# A nanobody against a mussel C-type lectin domain

A tryptophan on a helix was the most distinctive residue of this binding site, its broad indole ring set among small nonpolar side chains and several acidic ones. The site belonged to a C-type lectin domain-containing protein from Mytilus, and the binder was a nanobody (VHH).

Target sequence, possibly one domain of the protein: MKPVFLTLFLVMTVDSVHSTCPFGWIRYDSSCYLFHRSPATWIDSSNYCRSRGAHLATVQSDSEKDFINGMIQNMPGQYWLDGVDDAAEGIWEWASTGEKISNNLWYPGEPNRSSPLEDCMDTSTYYNGLWNDEECNYDHYSICEKPH

Starting nanobody: EVQLVESGGGVVQPGGSLRLSCAASNFKISRHIMYWYRQAAGIERELIAYISIDGNTNYVDSVKGRFTISRDNSENTMYLQMNSLRAEDTGLYYCARPIFSGSIPFRDESYMGHWGQGTLVTVSS

All structures and binding outcomes described here were predicted in silico from a model's assessment of the interface, and none was measured. Residues are numbered sequentially along each chain, without an antibody numbering scheme.

In the starting model, the nanobody's CDR3 loop lay against that tryptophan, Trp42, and its neighbor Ile43. Binder Arg31 and Arg97 formed salt bridges with target Glu89 and Glu93, respectively, while the nanobody's N-terminus ran along the target loop from Thr97 to Glu99. Each design made one substitution in the reference, meaning the best design up to that point, and was compared with it.

## CDR3 and the surface around Trp42

The first design made the substitution Phe100→Trp in CDR3, where the phenyl ring had rested against target Trp42, Val84, Glu118, Cys120 and Cys136. The change was predicted to impair binding. No reliable pose emerged, so the new contacts were unknown, but the larger indole may have been too bulky for a surface that accommodated a phenyl ring.

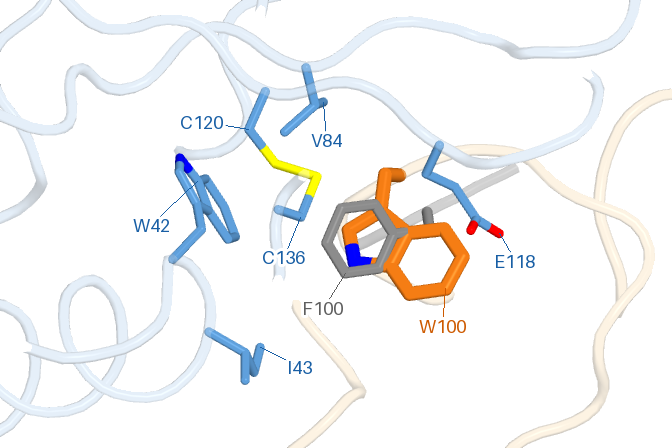
Phe100→Trp laid onto the reference pose, with the old side chain in gray, the new one in orange, and target Trp42, Ile43, Val84, Glu118, Cys120 and Cys136 in blue. These views use one predicted model apiece and draw its polar contacts as dashes; the description keeps to bonds found in a majority of the models.

Farther along CDR3, Met112→Ser replaced a residue that had only grazed target Arg50. This design scored below the reference and could not be placed on the target with confidence. So faint an original contact did not explain the loss, although methionine may have helped support the loop's own shape.

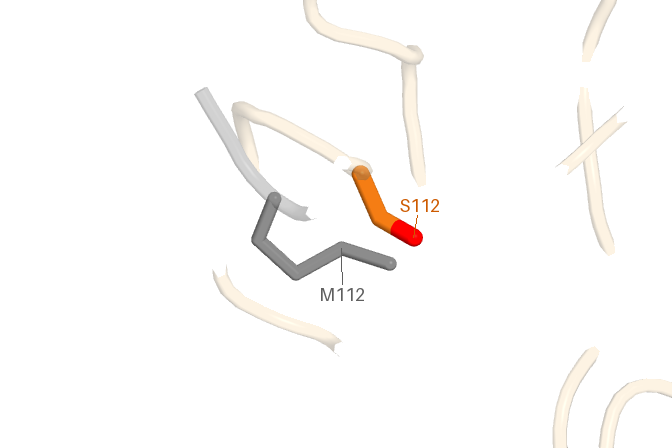
Met112→Ser, with no target residue near enough to be drawn.

The adjacent binder residue, Tyr111, had leaned on target Ile43. Tyr111→Pro was disfavored by the calculation, and the bound arrangement was left uncertain. Proline removed the aromatic surface and restricted the backbone, and either effect could have been responsible.

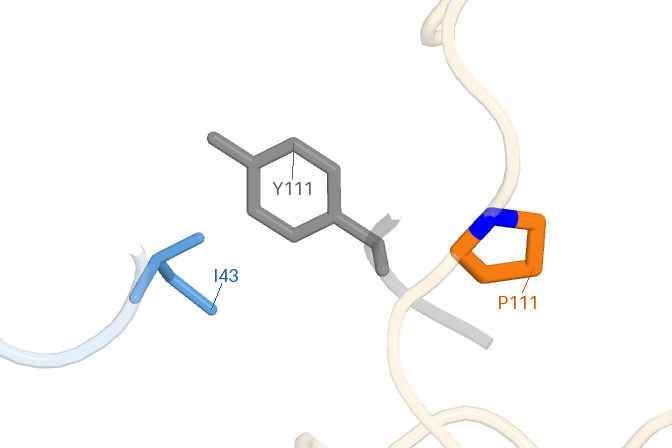
Tyr111→Pro beside target Ile43.

Phe100→Val put a short, branched side chain in place of the ring that lay against target Trp42, Val84 and the nearby cysteines. It came out behind in the prediction, with no dependable pose. Valine preserved the nonpolar character of the position but probably lacked the reach to cover the same patch.

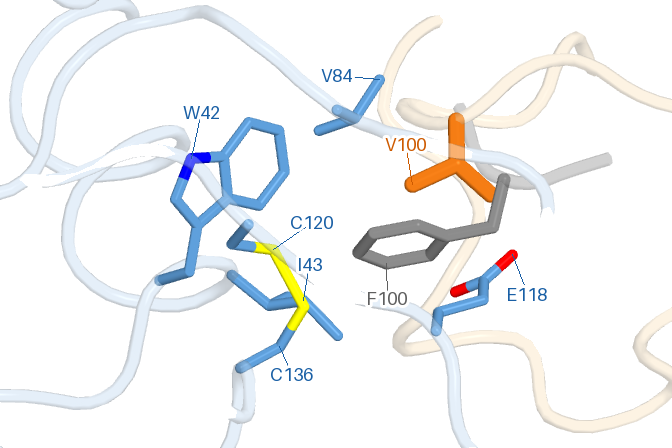
Phe100→Val with target Trp42, Ile43, Val84, Glu118, Cys120 and Cys136.

Ser101→Arg altered a CDR3 residue that had sat against target Asp86 and hydrogen-bonded to it. The design scored below the reference, and the model did not settle on a complex. Although arginine can pair with aspartate, its long side chain may not have fitted where serine had approached so closely.

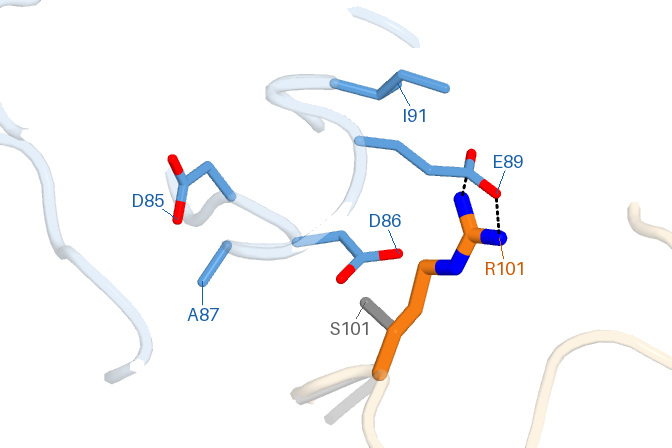
Ser101→Arg near target Asp85, Asp86, Ala87, Glu89 and Ile91.

Phe100→Thr exchanged the ring on the target's Trp42 and Val84 patch for a small side chain bearing a hydroxyl. The calculation disfavored it and gave no trustworthy pose. Threonine presumably shared valine's short reach, while also bringing a polar group to a largely nonpolar surface.

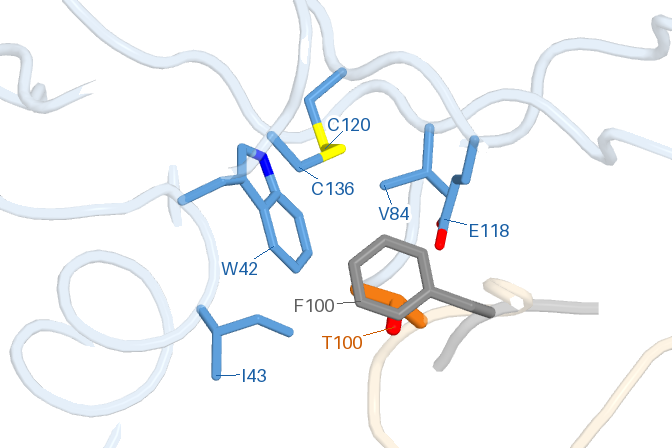
Phe100→Thr with target Trp42, Ile43, Val84, Glu118, Cys120 and Cys136.

## The margins at Arg50 and Glu118

Gly113→Leu added a side chain where CDR3 had only brushed target Arg50. It was predicted to impair binding, and the starting nanobody remained the reference. The new contacts could not be established. Glycine allows close approaches and backbone angles that other residues resist, and the loop may have depended on that freedom.

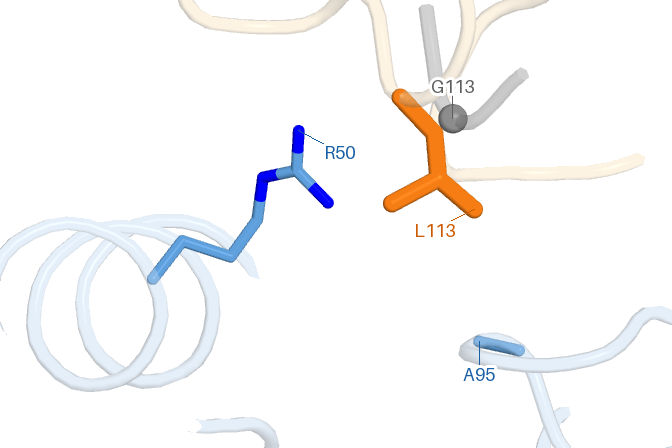
Gly113→Leu near target Arg50 and Ala95.

Phe106→Tyr added a hydroxyl to a CDR3 ring that had made glancing contact with target Glu118. This design came out ahead in the prediction and became the reference. The tyrosine also touched Glu118 only lightly, so the contacts at this stage did not account for the gain. A hydroxyl could plausibly have suited the neighborhood of a carboxylate better than a bare ring edge.

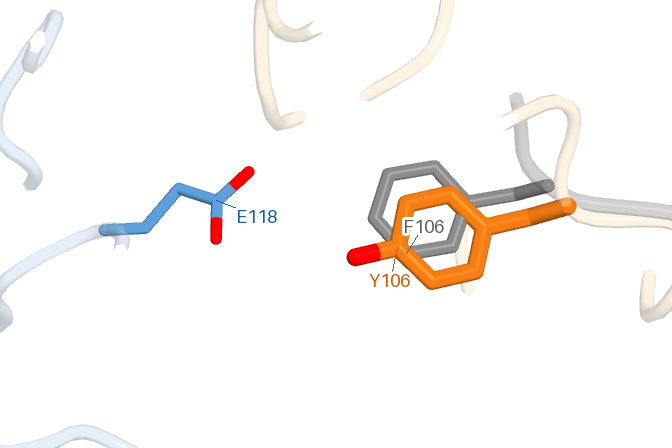
Phe106→Tyr beside target Glu118.

## The helix face from Trp42 to Arg50

With Tyr106 carried forward, Ile99→Tyr changed a CDR3 residue that had rested on target Trp42 and Val84. The design scored about level with the reference and was not retained. Tyrosine lay against target Trp42, Ile43, Ser46, Arg50 and Ala95, with hydrogen bonds to Ser46, Asn47 and Arg50. Binder Phe100 gained contact with target Ile43, but binder Met112 lost a backbone hydrogen bond to Arg50. That loss, or the cost of stripping water from the hydroxyl, may have offset the new interactions.

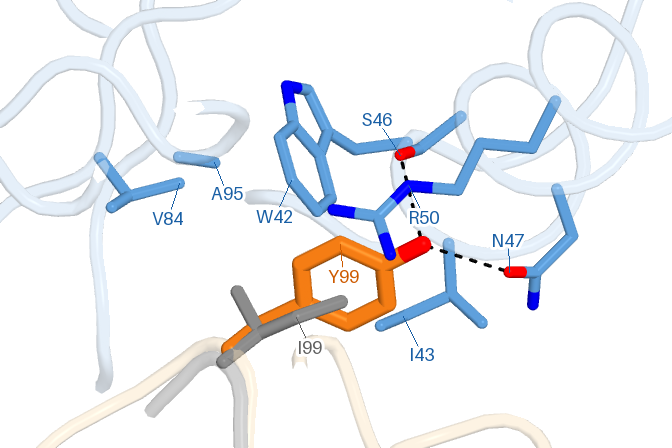
Ile99→Tyr with target Trp42, Ile43, Ser46, Asn47, Arg50, Val84 and Ala95.

Ile99→Phe replaced the same isoleucine, on target Trp42 and Val84, with a plain aromatic ring. The substitution was predicted to improve binding and joined Tyr106 in the reference. Phenylalanine kept the contact with Trp42, gave up Val84, and reached target Ile43, Arg50 and Ala95. Its flat ring probably covered the helix face more fully than isoleucine, without burying a polar group.

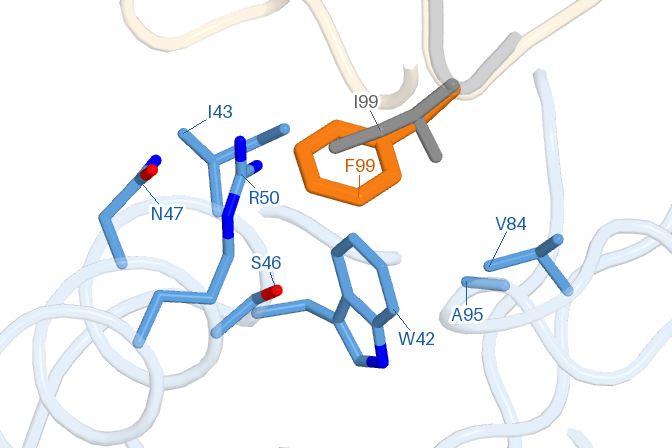
Ile99→Phe with target Trp42, Ile43, Ser46, Asn47, Arg50, Val84 and Ala95.

## The segment from Glu93 to Thr97

At the end of CDR3, His114 had hydrogen-bonded to the backbone of target Ala95 and pressed against Thr97. His114→Ser scored far below the reference and yielded no credible pose. Serine can form hydrogen bonds, but it was probably too short to reach the target backbone or replace the packing of the imidazole ring.

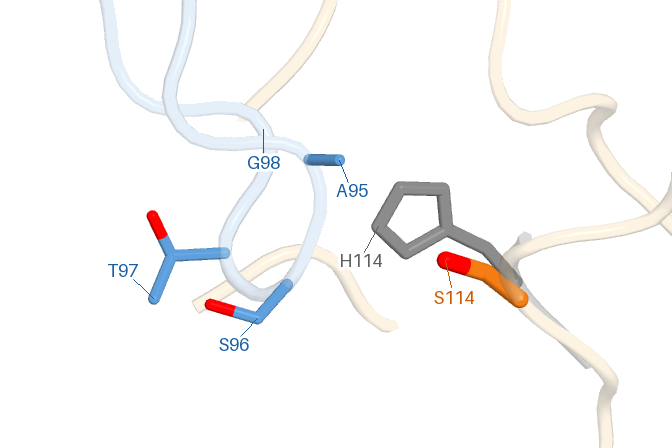
His114→Ser beside target Ala95, Ser96, Thr97 and Gly98.

Gly113→Trp placed the largest side chain at the neighboring binder position, where glycine had skimmed target Arg50. The calculation strongly disfavored it, and its placement on the target was uncertain. Together with the leucine result, this suggested that the position had little room for bulk or required glycine's flexible backbone.

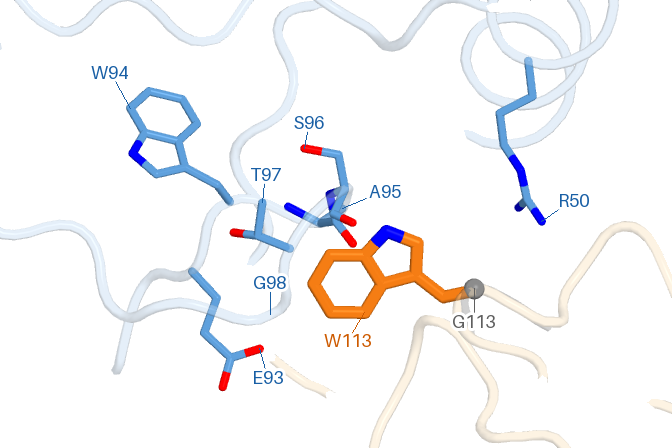
Gly113→Trp laid onto the reference pose, with target Arg50 and the stretch from Glu93 to Gly98.

In CDR1, His32→Arg replaced a residue that had made no lasting contact with the target. The design was favored by the calculation and became the reference, retaining Phe99 and Tyr106. Arg32 formed a salt bridge with target Glu93, already the partner of binder Arg97. Meanwhile, binder His114 gained a hydrogen bond to the backbone of target Ser96 and lost its packing against Thr97. Arginine's length and dependable positive charge likely let it engage a carboxylate that histidine had not.

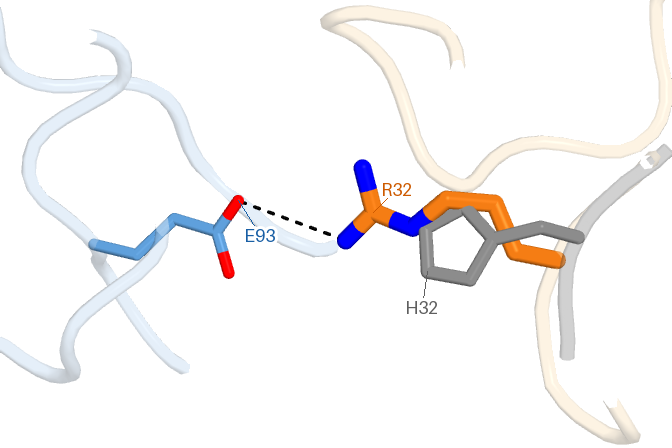
His32→Arg with target Glu93.

## The Trp42 surface and the adjoining loop

Phe99→Tyr added a hydroxyl to the binder ring that lay on target Trp42, Ile43, Arg50 and Ala95. It came out behind in the prediction. The tyrosine packed against target Trp42, Ile43, Ser46, Asn47 and Ala95, and again hydrogen-bonded to Ser46, Asn47 and Arg50. The result agreed with the earlier comparisons against isoleucine. Hydrogen bonds at an interface replace bonds to water, and here the exchange apparently did not repay its cost.

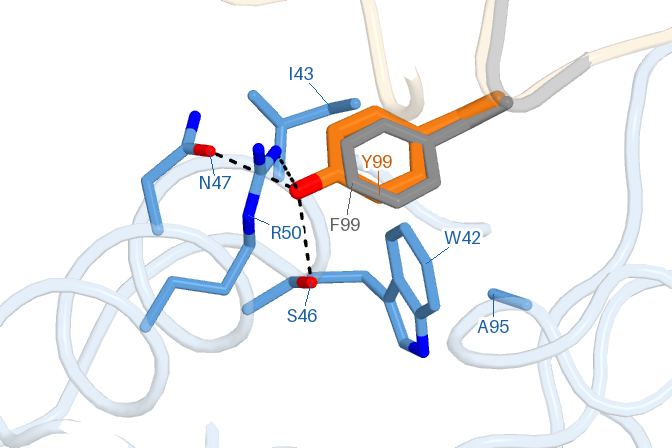
Phe99→Tyr with target Trp42, Ile43, Ser46, Asn47, Arg50 and Ala95.

His114→Leu put a nonpolar side chain of similar size where histidine had bonded to the backbone of target Ala95 and Ser96. It was predicted to impair binding severely. Leucine made only marginal contact with target Arg50. Binder Phe99 picked up target Ser46, but binder Glu1 lost its contacts with target Thr97 and Glu99, and binder Arg97 lost its salt bridge to Glu93. Read alongside the serine design, this suggested that histidine's combination of reach and polarity helped seat this whole side of the interface.

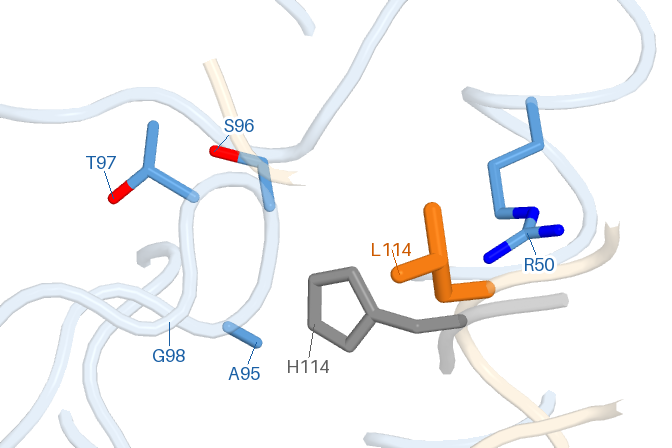
His114→Leu with target Arg50, Ala95, Ser96, Thr97 and Gly98.

Phe99→Trp enlarged the ring that covered target Trp42, Ile43, Arg50 and Ala95. The design scored below the reference. Tryptophan kept all of those partners and added target Ser46, so the contacts alone did not explain the result. Fitting the wider ring may have imposed some strain on the loop.

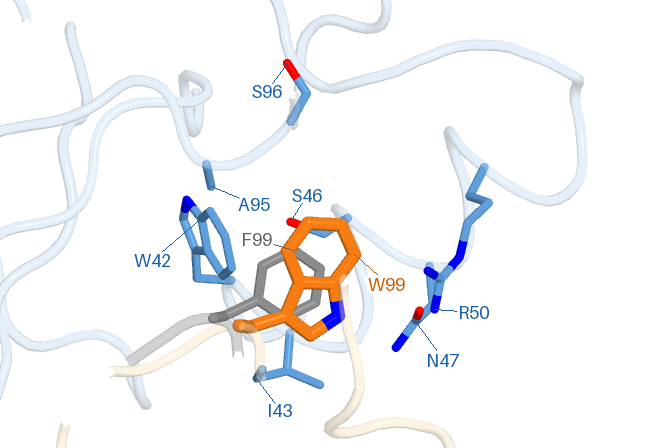
Phe99→Trp with target Trp42, Ile43, Ser46, Asn47, Arg50, Ala95 and Ser96.

Phe100→Val was then made in the current reference, where the ring touched target Trp42, Ile43, Val84, Glu118, Cys120 and Cys136. It came out far behind in the prediction, once more without a reliable pose. The substitutions accumulated elsewhere apparently could not compensate for a short side chain on this patch.

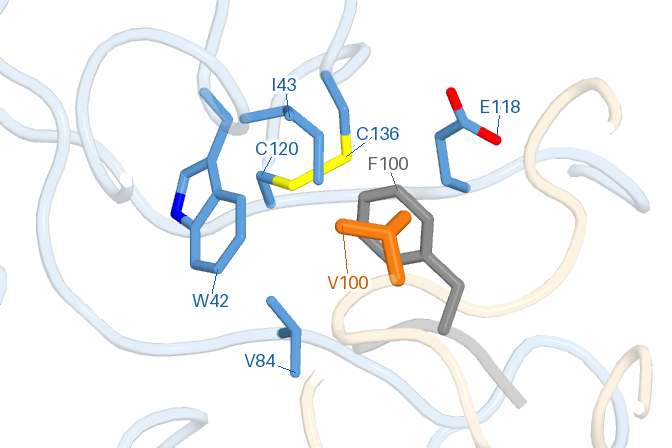
Phe100→Val among target Trp42, Ile43, Val84, Glu118, Cys120 and Cys136.

## The interface as a whole

The best design of the series carried His32→Arg, Ile99→Phe and Phe106→Tyr. It scored far above the starting nanobody, and its interface was predicted with moderate confidence.

Final nanobody: EVQLVESGGGVVQPGGSLRLSCAASNFKISRRIMYWYRQAAGIERELIAYISIDGNTNYVDSVKGRFTISRDNSENTMYLQMNSLRAEDTGLYYCARPFFSGSIPYRDESYMGHWGQGTLVTVSS

In this model, binder Tyr106 packed against target Glu118 and hydrogen-bonded to it, a closer engagement than when it was introduced. Backbone hydrogen bonds also tied CDR3 to the helix, linking binder Ser110 to target Asn47, and binder Met112 and Gly113 to target Arg50.

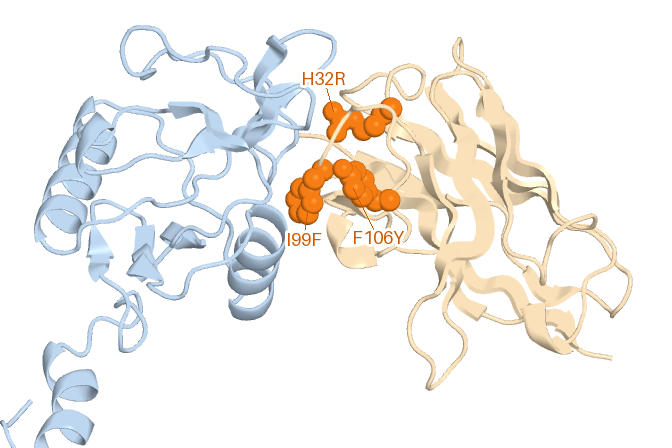
The whole final complex, with the target in pale blue, the binder in pale orange, and side chains that differ from the start as orange spheres.

The predictions favored a binder that covered the target's Trp42 surface with phenylalanines at positions 99 and 100. Ring size and character mattered: phenylalanine ranked above isoleucine, tyrosine and tryptophan at 99, and above valine, threonine and tryptophan at 100.

Around that nonpolar center, they favored polar side chains of suitable length. Arginine at binder position 32 joined Arg97 at target Glu93, tyrosine at 106 offered a hydroxyl to Glu118, and a small serine at 101 met Asp86. Histidine at 114 bonded to the target backbone at Ala95 and Ser96, and both a shorter and a nonpolar replacement carried a large predicted penalty.

The other binder changes to avoid, according to the calculation, were arginine at 101, proline in place of Tyr111, serine in place of Met112, and bulk in place of Gly113. Additional contacts did not by themselves improve predicted binding. The favored arrangement put plain phenyl rings on the nonpolar patch, with positive charges and hydrogen-bonding groups where they could reach the target's carboxylates and exposed backbone.